# Substitutions in a minibinder against molybdenum cofactor guanylyltransferase

The binder covered a surface formed by the target's N-terminal residues and a helix with its adjoining loop, where hydrophobic side chains lay among lysines and asparagines. The target was an alphaproteobacterial molybdenum cofactor guanylyltransferase, and the binder had 83 residues. All structures and outcomes here were computed, and none was tested experimentally.

Target sequence: MIYNSLCIIIAGGKGSRLDGKGKLNQTFKNNKTLLEQVYNKVKNQFTYVAVNVNSKKSSTKLKLEIVYDRFSDNIGPLAGIHAALCLGNEKLGENGYVCVVPVDTPFLPKDLGKRFYNNIFKNNSEVVFARSGNRVHPTVGLWKNNIKTKLEYSINKGIRKIDKFTASLKVSYEEWTINKIDPFYNINNHEDLNKAKKMTTFFK

Starting binder: MIKLSVKKEKLKDSVIYEIDVDGEKKTVKVESKMLGIYVEDDGEEASVNVFIRSDKNVFEFVFKLKDKKNLKKLAKKAQKLSN

In silico complex, binder last:
Amino acid sequence: MIYNSLCIIIAGGKGSRLDGKGKLNQTFKNNKTLLEQVYNKVKNQFTYVAVNVNSKKSSTKLKLEIVYDRFSDNIGPLAGIHAALCLGNEKLGENGYVCVVPVDTPFLPKDLGKRFYNNIFKNNSEVVFARSGNRVHPTVGLWKNNIKTKLEYSINKGIRKIDKFTASLKVSYEEWTINKIDPFYNINNHEDLNKAKKMTTFFK
Amino acid sequence: MIKLSVKKEKLKDSVIYEIDVDGEKKTVKVESKMLGIYVEDDGEEASVNVFIRSDKNVFEFVFKLKDKKNLKKLAKKAQKLSN
Repeated sequence: MIYNSLCIIIAGGKGSRLDGKGKLNQTFKNNKTLLEQVYNKVKNQFTYVAVNVNSKKSSTKLKLEIVYDRFSDNIGPLAGIHAALCLGNEKLGENGYVCVVPVDTPFLPKDLGKRFYNNIFKNNSEVVFARSGNRVHPTVGLWKNNIKTKLEYSINKGIRKIDKFTASLKVSYEEWTINKIDPFYNINNHEDLNKAKKMTTFFK
Repeated sequence: MIKLSVKKEKLKDSVIYEIDVDGEKKTVKVESKMLGIYVEDDGEEASVNVFIRSDKNVFEFVFKLKDKKNLKKLAKKAQKLSN
């Protein structure tokens, strides 16, 4: 547990590659949703956990704080990151941090918070992203809350991609080893979902 | 109740930091641009983790805590003392 810390689970999006259902309520394993699986991975790592959705039409069975996008649905992943930074500034102030994770990564590591805080402090970076298997996972990161104004400026200038926004920031990376399951494996469709379920059964 | 304090003494080309966690003191002289402090509990032990950075050096101190009282208040103070 990192004390006085915040994690936002990004569950935004109107459509899903999973049967047209929202990823928020998609069943994964043991009658638990993807949201419940990701929440179980982060709930003992961060003091506060909230869910980002893109509109007030979304709901969840979990009794979690919900944050809505302030920008339109057409700006992509930066909308969810912006919502996370807004809540991060509100709860922790501009010198605090917010961890952002997607709802479609059910295998998140149990040391995510610890390794991110150690890394971002060692490097004095504005953001740290997860890496595994020589791939950066820009949807899994810890962001300094004071970048909110820079993000708003970038969005208003028409920037929509994370890498374009972070090109002018101090960025660091934390590498996890892939032993059996990639901790940042994404579930984008039914094939991925079934593969992920088999991985949890096979590697018990 | 666990106490956390930071004393800063600015010199011409450096800063002297004294970090005091419940009577355990660490002192460093550095051209500091950053002080970062966070509180962690790994399930077995709680700690105060301190990072002091200059352009050339990173100093890290880990203060292991004797108990887990007031960790939430301690963490809020740690963030206020960070820059």

Each candidate was made from the current lead, the best design so far, and compared with it. Substitutions always refer to the binder.

## A75M

Binder A75, in the first helix, rested against target Y3. With methionine there, the candidate underperformed badly in silico and was dropped. It could not be placed reliably on the target, suggesting too little room for a long side chain.

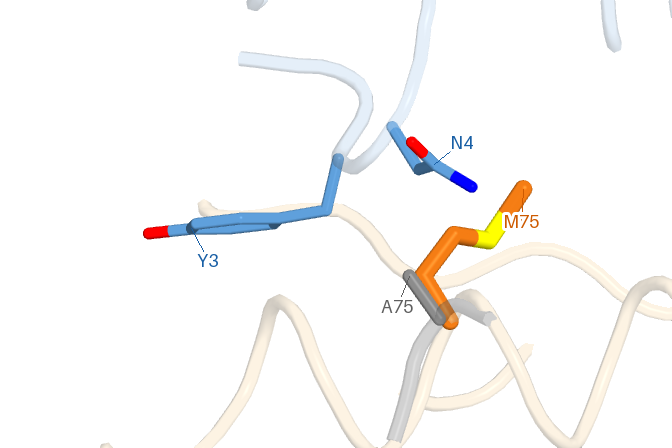
A75M beside target Y3 and N4, with the old side chain gray, the new one orange and target residues blue. Here and below, any dashes link polar atoms that lie close in one sampled model; only those that persist from model to model count as bonds in the text.

## E40L/F51L

On strand 4, binder E40 touched target I2 and formed a salt bridge with K114; on strand 5, F51 lay against target N118, F121 and K122. Predicted affinity hardly changed, and the lead stayed. L40 still met I2 and K114 without the salt bridge, while L51 retained F121 and K122. Binder E60 gained a hydrogen bond to N118, possibly offsetting the losses.

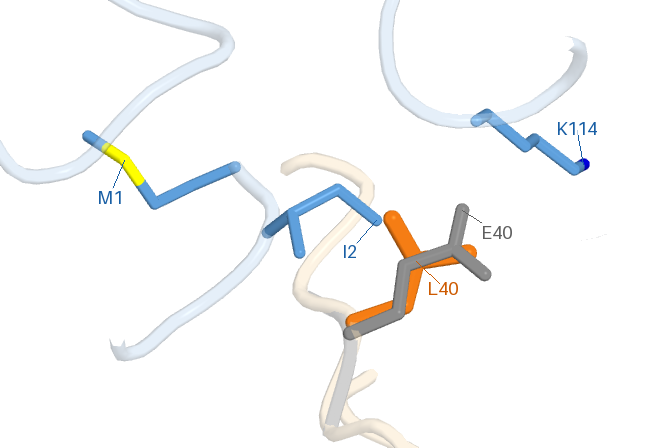
E40L with target M1, I2 and K114.

## D41E/F51M

Binder D41, on strand 4, touched target Y3 and hydrogen-bonded to M1 backbone to backbone; F51 covered the target helix. The pair came out behind in the prediction and was discarded. Both new residues preserved those contacts, and E41 added a hydrogen bond to Y3, so the contacts did not explain the decline.

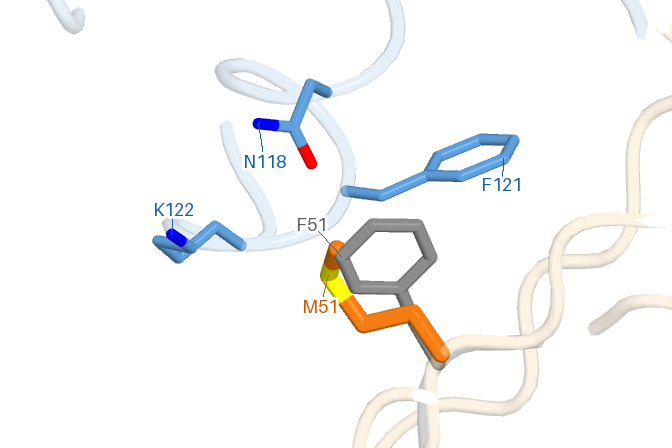
F51M with target N118, F121 and K122.

## E60W/A75F

Binder E60, on strand 6, formed a salt bridge with target K122, and A75 sat against target Y3. This candidate was inferior by the score and was set aside. Its binding position was uncertain. Crowding at 75 would fit the methionine result, but replacing the charge at 60 could also have mattered.

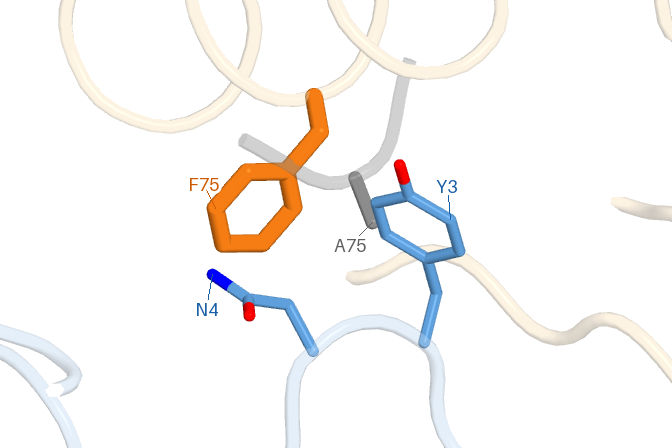
A75F with target Y3 and N4.

## R53V

Binder R53, on strand 5, hydrogen-bonded to the backbone of target K122 and touched N123 and N124. With valine, the modelled interaction got stronger, making this the current lead. V53 lay against K122, and binder Y38 gained a hydrogen bond to target N118. Valine favors strands, and removing a positive charge near a target lysine may also have helped.

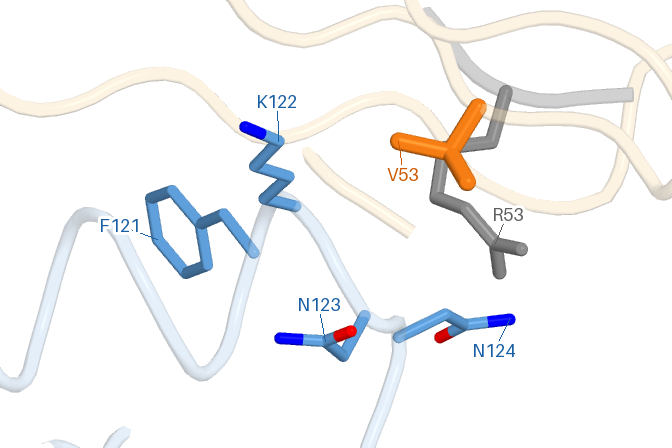
R53V with target F121, K122, N123 and N124.

## K33M/M34W

On strand 4, binder K33 only grazed target N124, while M34 contacted F121 and N124. Predicted affinity decreased sharply, so neither substitution was kept. No dependable binding arrangement emerged. Tryptophan may have been too bulky, though its effect could not be separated from that of K33M.

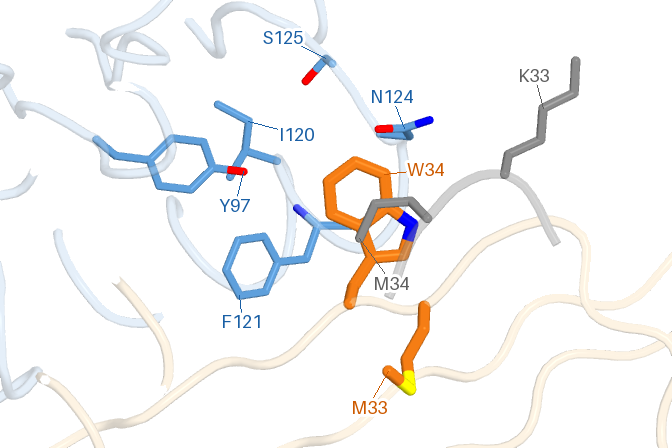
K33M/M34W laid onto the earlier design's pose, with target Y97, I120, F121, N124 and S125.

## F51Q

The ring of binder F51 spanned target N118, F121 and K122. Glutamine came out far behind in the prediction and was rejected. Q51 still touched F121 and hydrogen-bonded to N118 and the K122 backbone. Those polar bonds apparently could not replace a broad hydrophobic face.

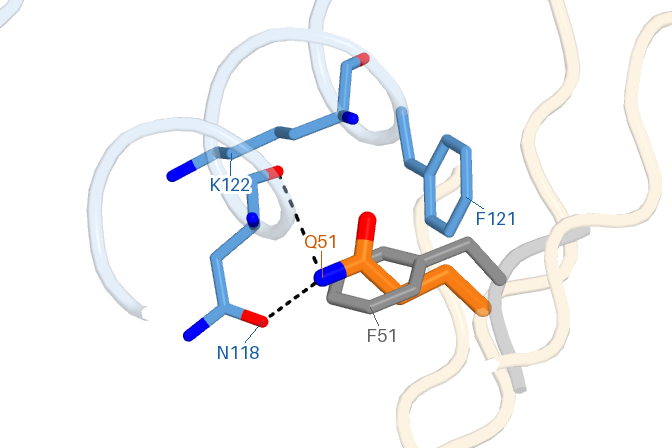
F51Q with target N118, F121 and K122.

## Y38F/A75G

Binder Y38, on strand 4, contacted target I2, Y117 and F121 and hydrogen-bonded to N118; A75 met target Y3. The candidate outperformed the current lead in silico and replaced it. F38 kept the hydrophobic contacts without the hydrogen bond, and G75 only brushed Y3 and N4. Shedding a hydroxyl near a nonpolar patch or making room beside Y3 could each have helped.

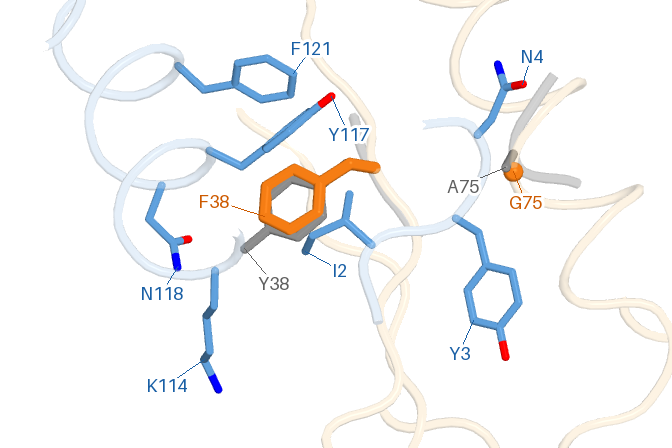
Y38F/A75G with target I2, Y3, N4, K114, Y117, N118 and F121.

## F51Y

Binder F51 still lay across target N118, F121 and K122. Tyrosine was about level by the score and was not adopted. It preserved these contacts and added a hydrogen bond to N118, while binder Q79 traded its hydrogen bonds with target N4 and L92 for one with N95. The retained ring probably mattered more than the hydroxyl.

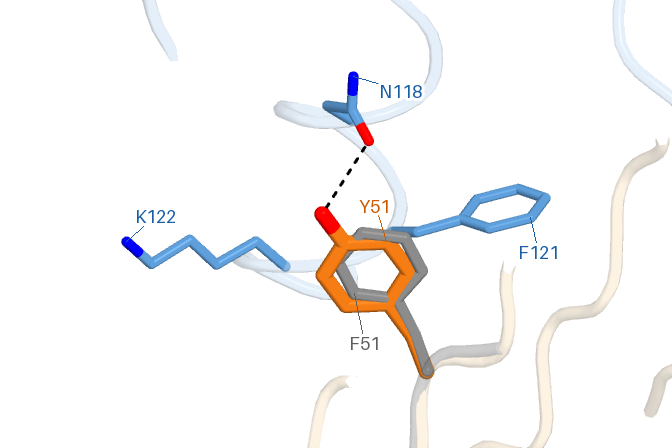
F51Y with target N118, F121 and K122.

## G36Y/K72L

Binder G36, on strand 4, scarcely reached target F121, and K72, in the first helix, leaned on target Y3. The modelled interaction stayed much the same, as did the lead. Y36 contacted F121 and hydrogen-bonded to N124, but binder M34 lost both partners, suggesting that tyrosine merely took its place. L72 met target N4 and T47.

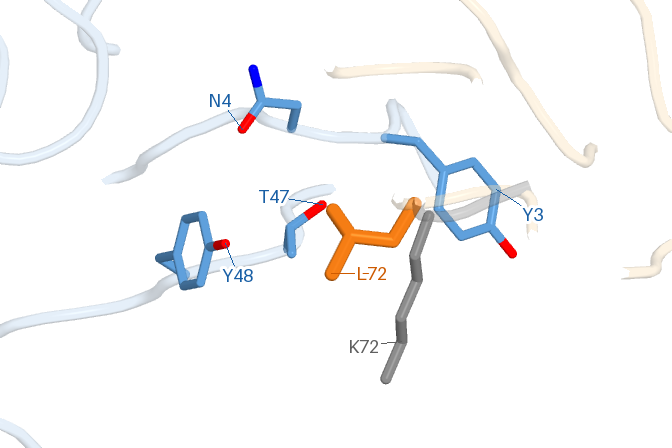
K72L with target Y3, N4, T47 and Y48.

## F51E/E60D

Binder F51 covered target N118, F121 and K122, whereas E60 by now only skimmed N118. The modelled interaction got much weaker, and the pair was abandoned. E51 retained only F121, and D60 had no lasting target contact. Losing the hydrophobic ring was a likely cause, as with glutamine, although E60D may have contributed.

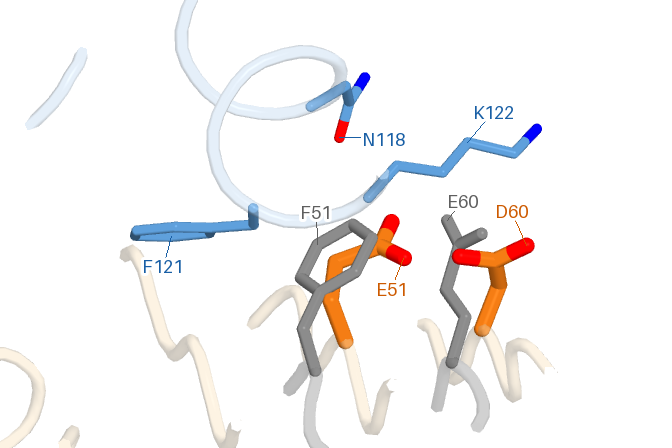
F51E/E60D with target N118, F121 and K122.

## N49Y/K72L

Binder N49, on strand 5, made no persistent target contact, and K72 touched target Y3. Together the substitutions came out ahead in the prediction and were carried forward. Y49 hydrogen-bonded to target K114, and L72 settled against N4. The longer reach of tyrosine plausibly extended the interface, but neither substitution was tested alone.

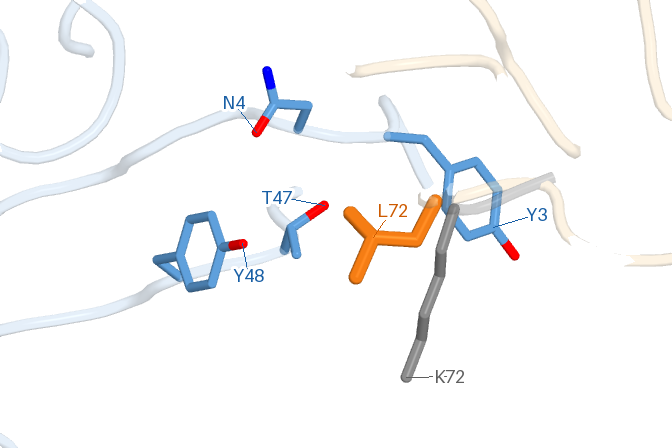
K72L with target Y3, N4, T47 and Y48.

## E40I/N57K

Binder E40 contacted target I2 and paired with the charge of K114; N57, in a loop, had no stable target contact. Predicted affinity increased, giving a new lead. I40 touched I2 and K114, binder D42 took over the salt bridge, and Y49 exchanged its K114 hydrogen bond for contact with target N118. A strand-favoring hydrophobic residue may have suited I2 while the charge pairing survived nearby. K57 made no regular contact, though an indirect effect remained possible.

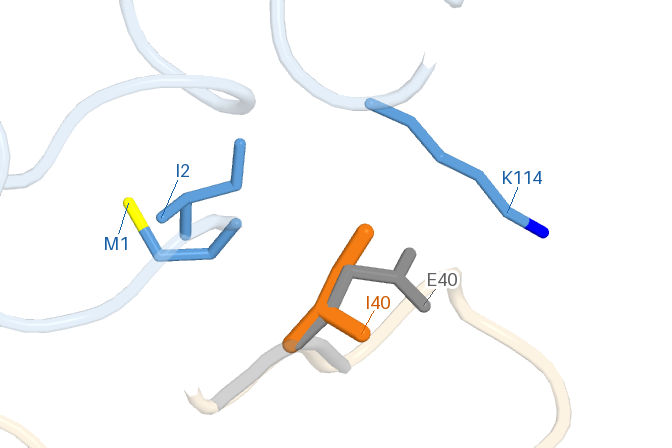
E40I with target M1, I2 and K114.

## F51Y

In this lead, too, binder F51 contacted target N118, F121 and K122. Tyrosine performed comparably in silico, so phenylalanine stayed. Y51 again added a hydrogen bond to N118, and binder V53 regained contact with K122. The new bond may only have repaid the cost of removing water from the hydroxyl.

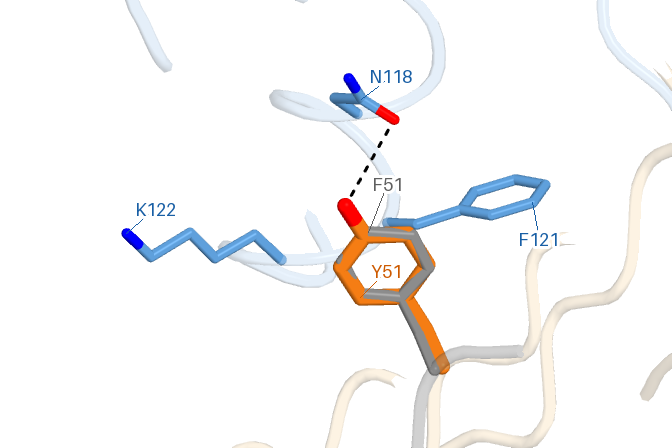
F51Y with target N118, F121 and K122.

## L72H

Binder L72 rested on target N4. Histidine left predicted affinity essentially unchanged and was not retained. H72 touched target Y3 instead, and binder D42 lost its salt bridge to K114. Position 72 appeared to tolerate different chemistries.

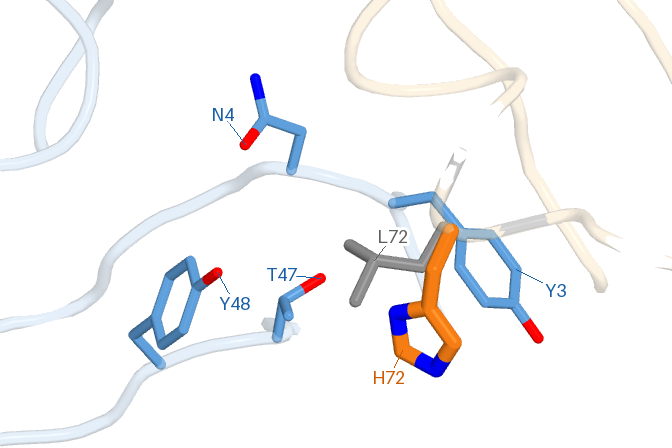
L72H with target Y3, N4, T47 and Y48.

## The resulting design

The best design carried Y38F, E40I, N49Y, R53V, N57K, K72L and A75G. It was far superior to the start by the score, with a confidently predicted interface.

Final binder: MIKLSVKKEKLKDSVIYEIDVDGEKKTVKVESKMLGIFVIDDGEEASVYVFIVSDKKVFEFVFKLKDKKNLLKLGKKAQKLSN

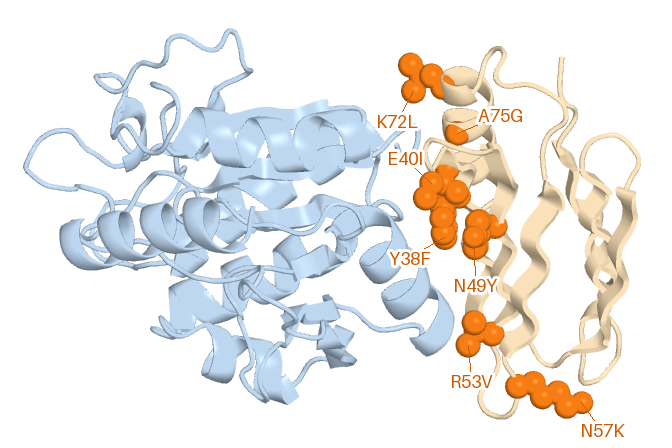
The final complex, with the target pale blue, the binder pale orange and side chains that differ from the start as orange spheres.

## What the predictions favor on this target

The favored interface combined backbone pairing with hydrophobic coverage. Binder V39 and D41 hydrogen-bonded through their backbones to target Y3 and M1. Binder M34, F38 and F51 gathered around target F121, with F38 also reaching I2 and Y117, and I40 meeting I2 and K114. Position 51 worked with phenylalanine or tyrosine, and tolerated leucine alongside E40L.

At the edges, the predictions favored valine over arginine at binder position 53 and, within paired substitutions, tyrosine at 49 and glycine at 75. Binder D42 supplied a charge partner for target K114, while L71, L72 and K76 covered target Y3 and N4.

The predictions argued against bulk at binder position 75 and glutamine at 51 and, less conclusively, against glutamate at 51 and tryptophan at 34. Extra hydrogen bonds were no guarantee of higher predicted affinity, especially at the expense of hydrophobic contact with the target helix.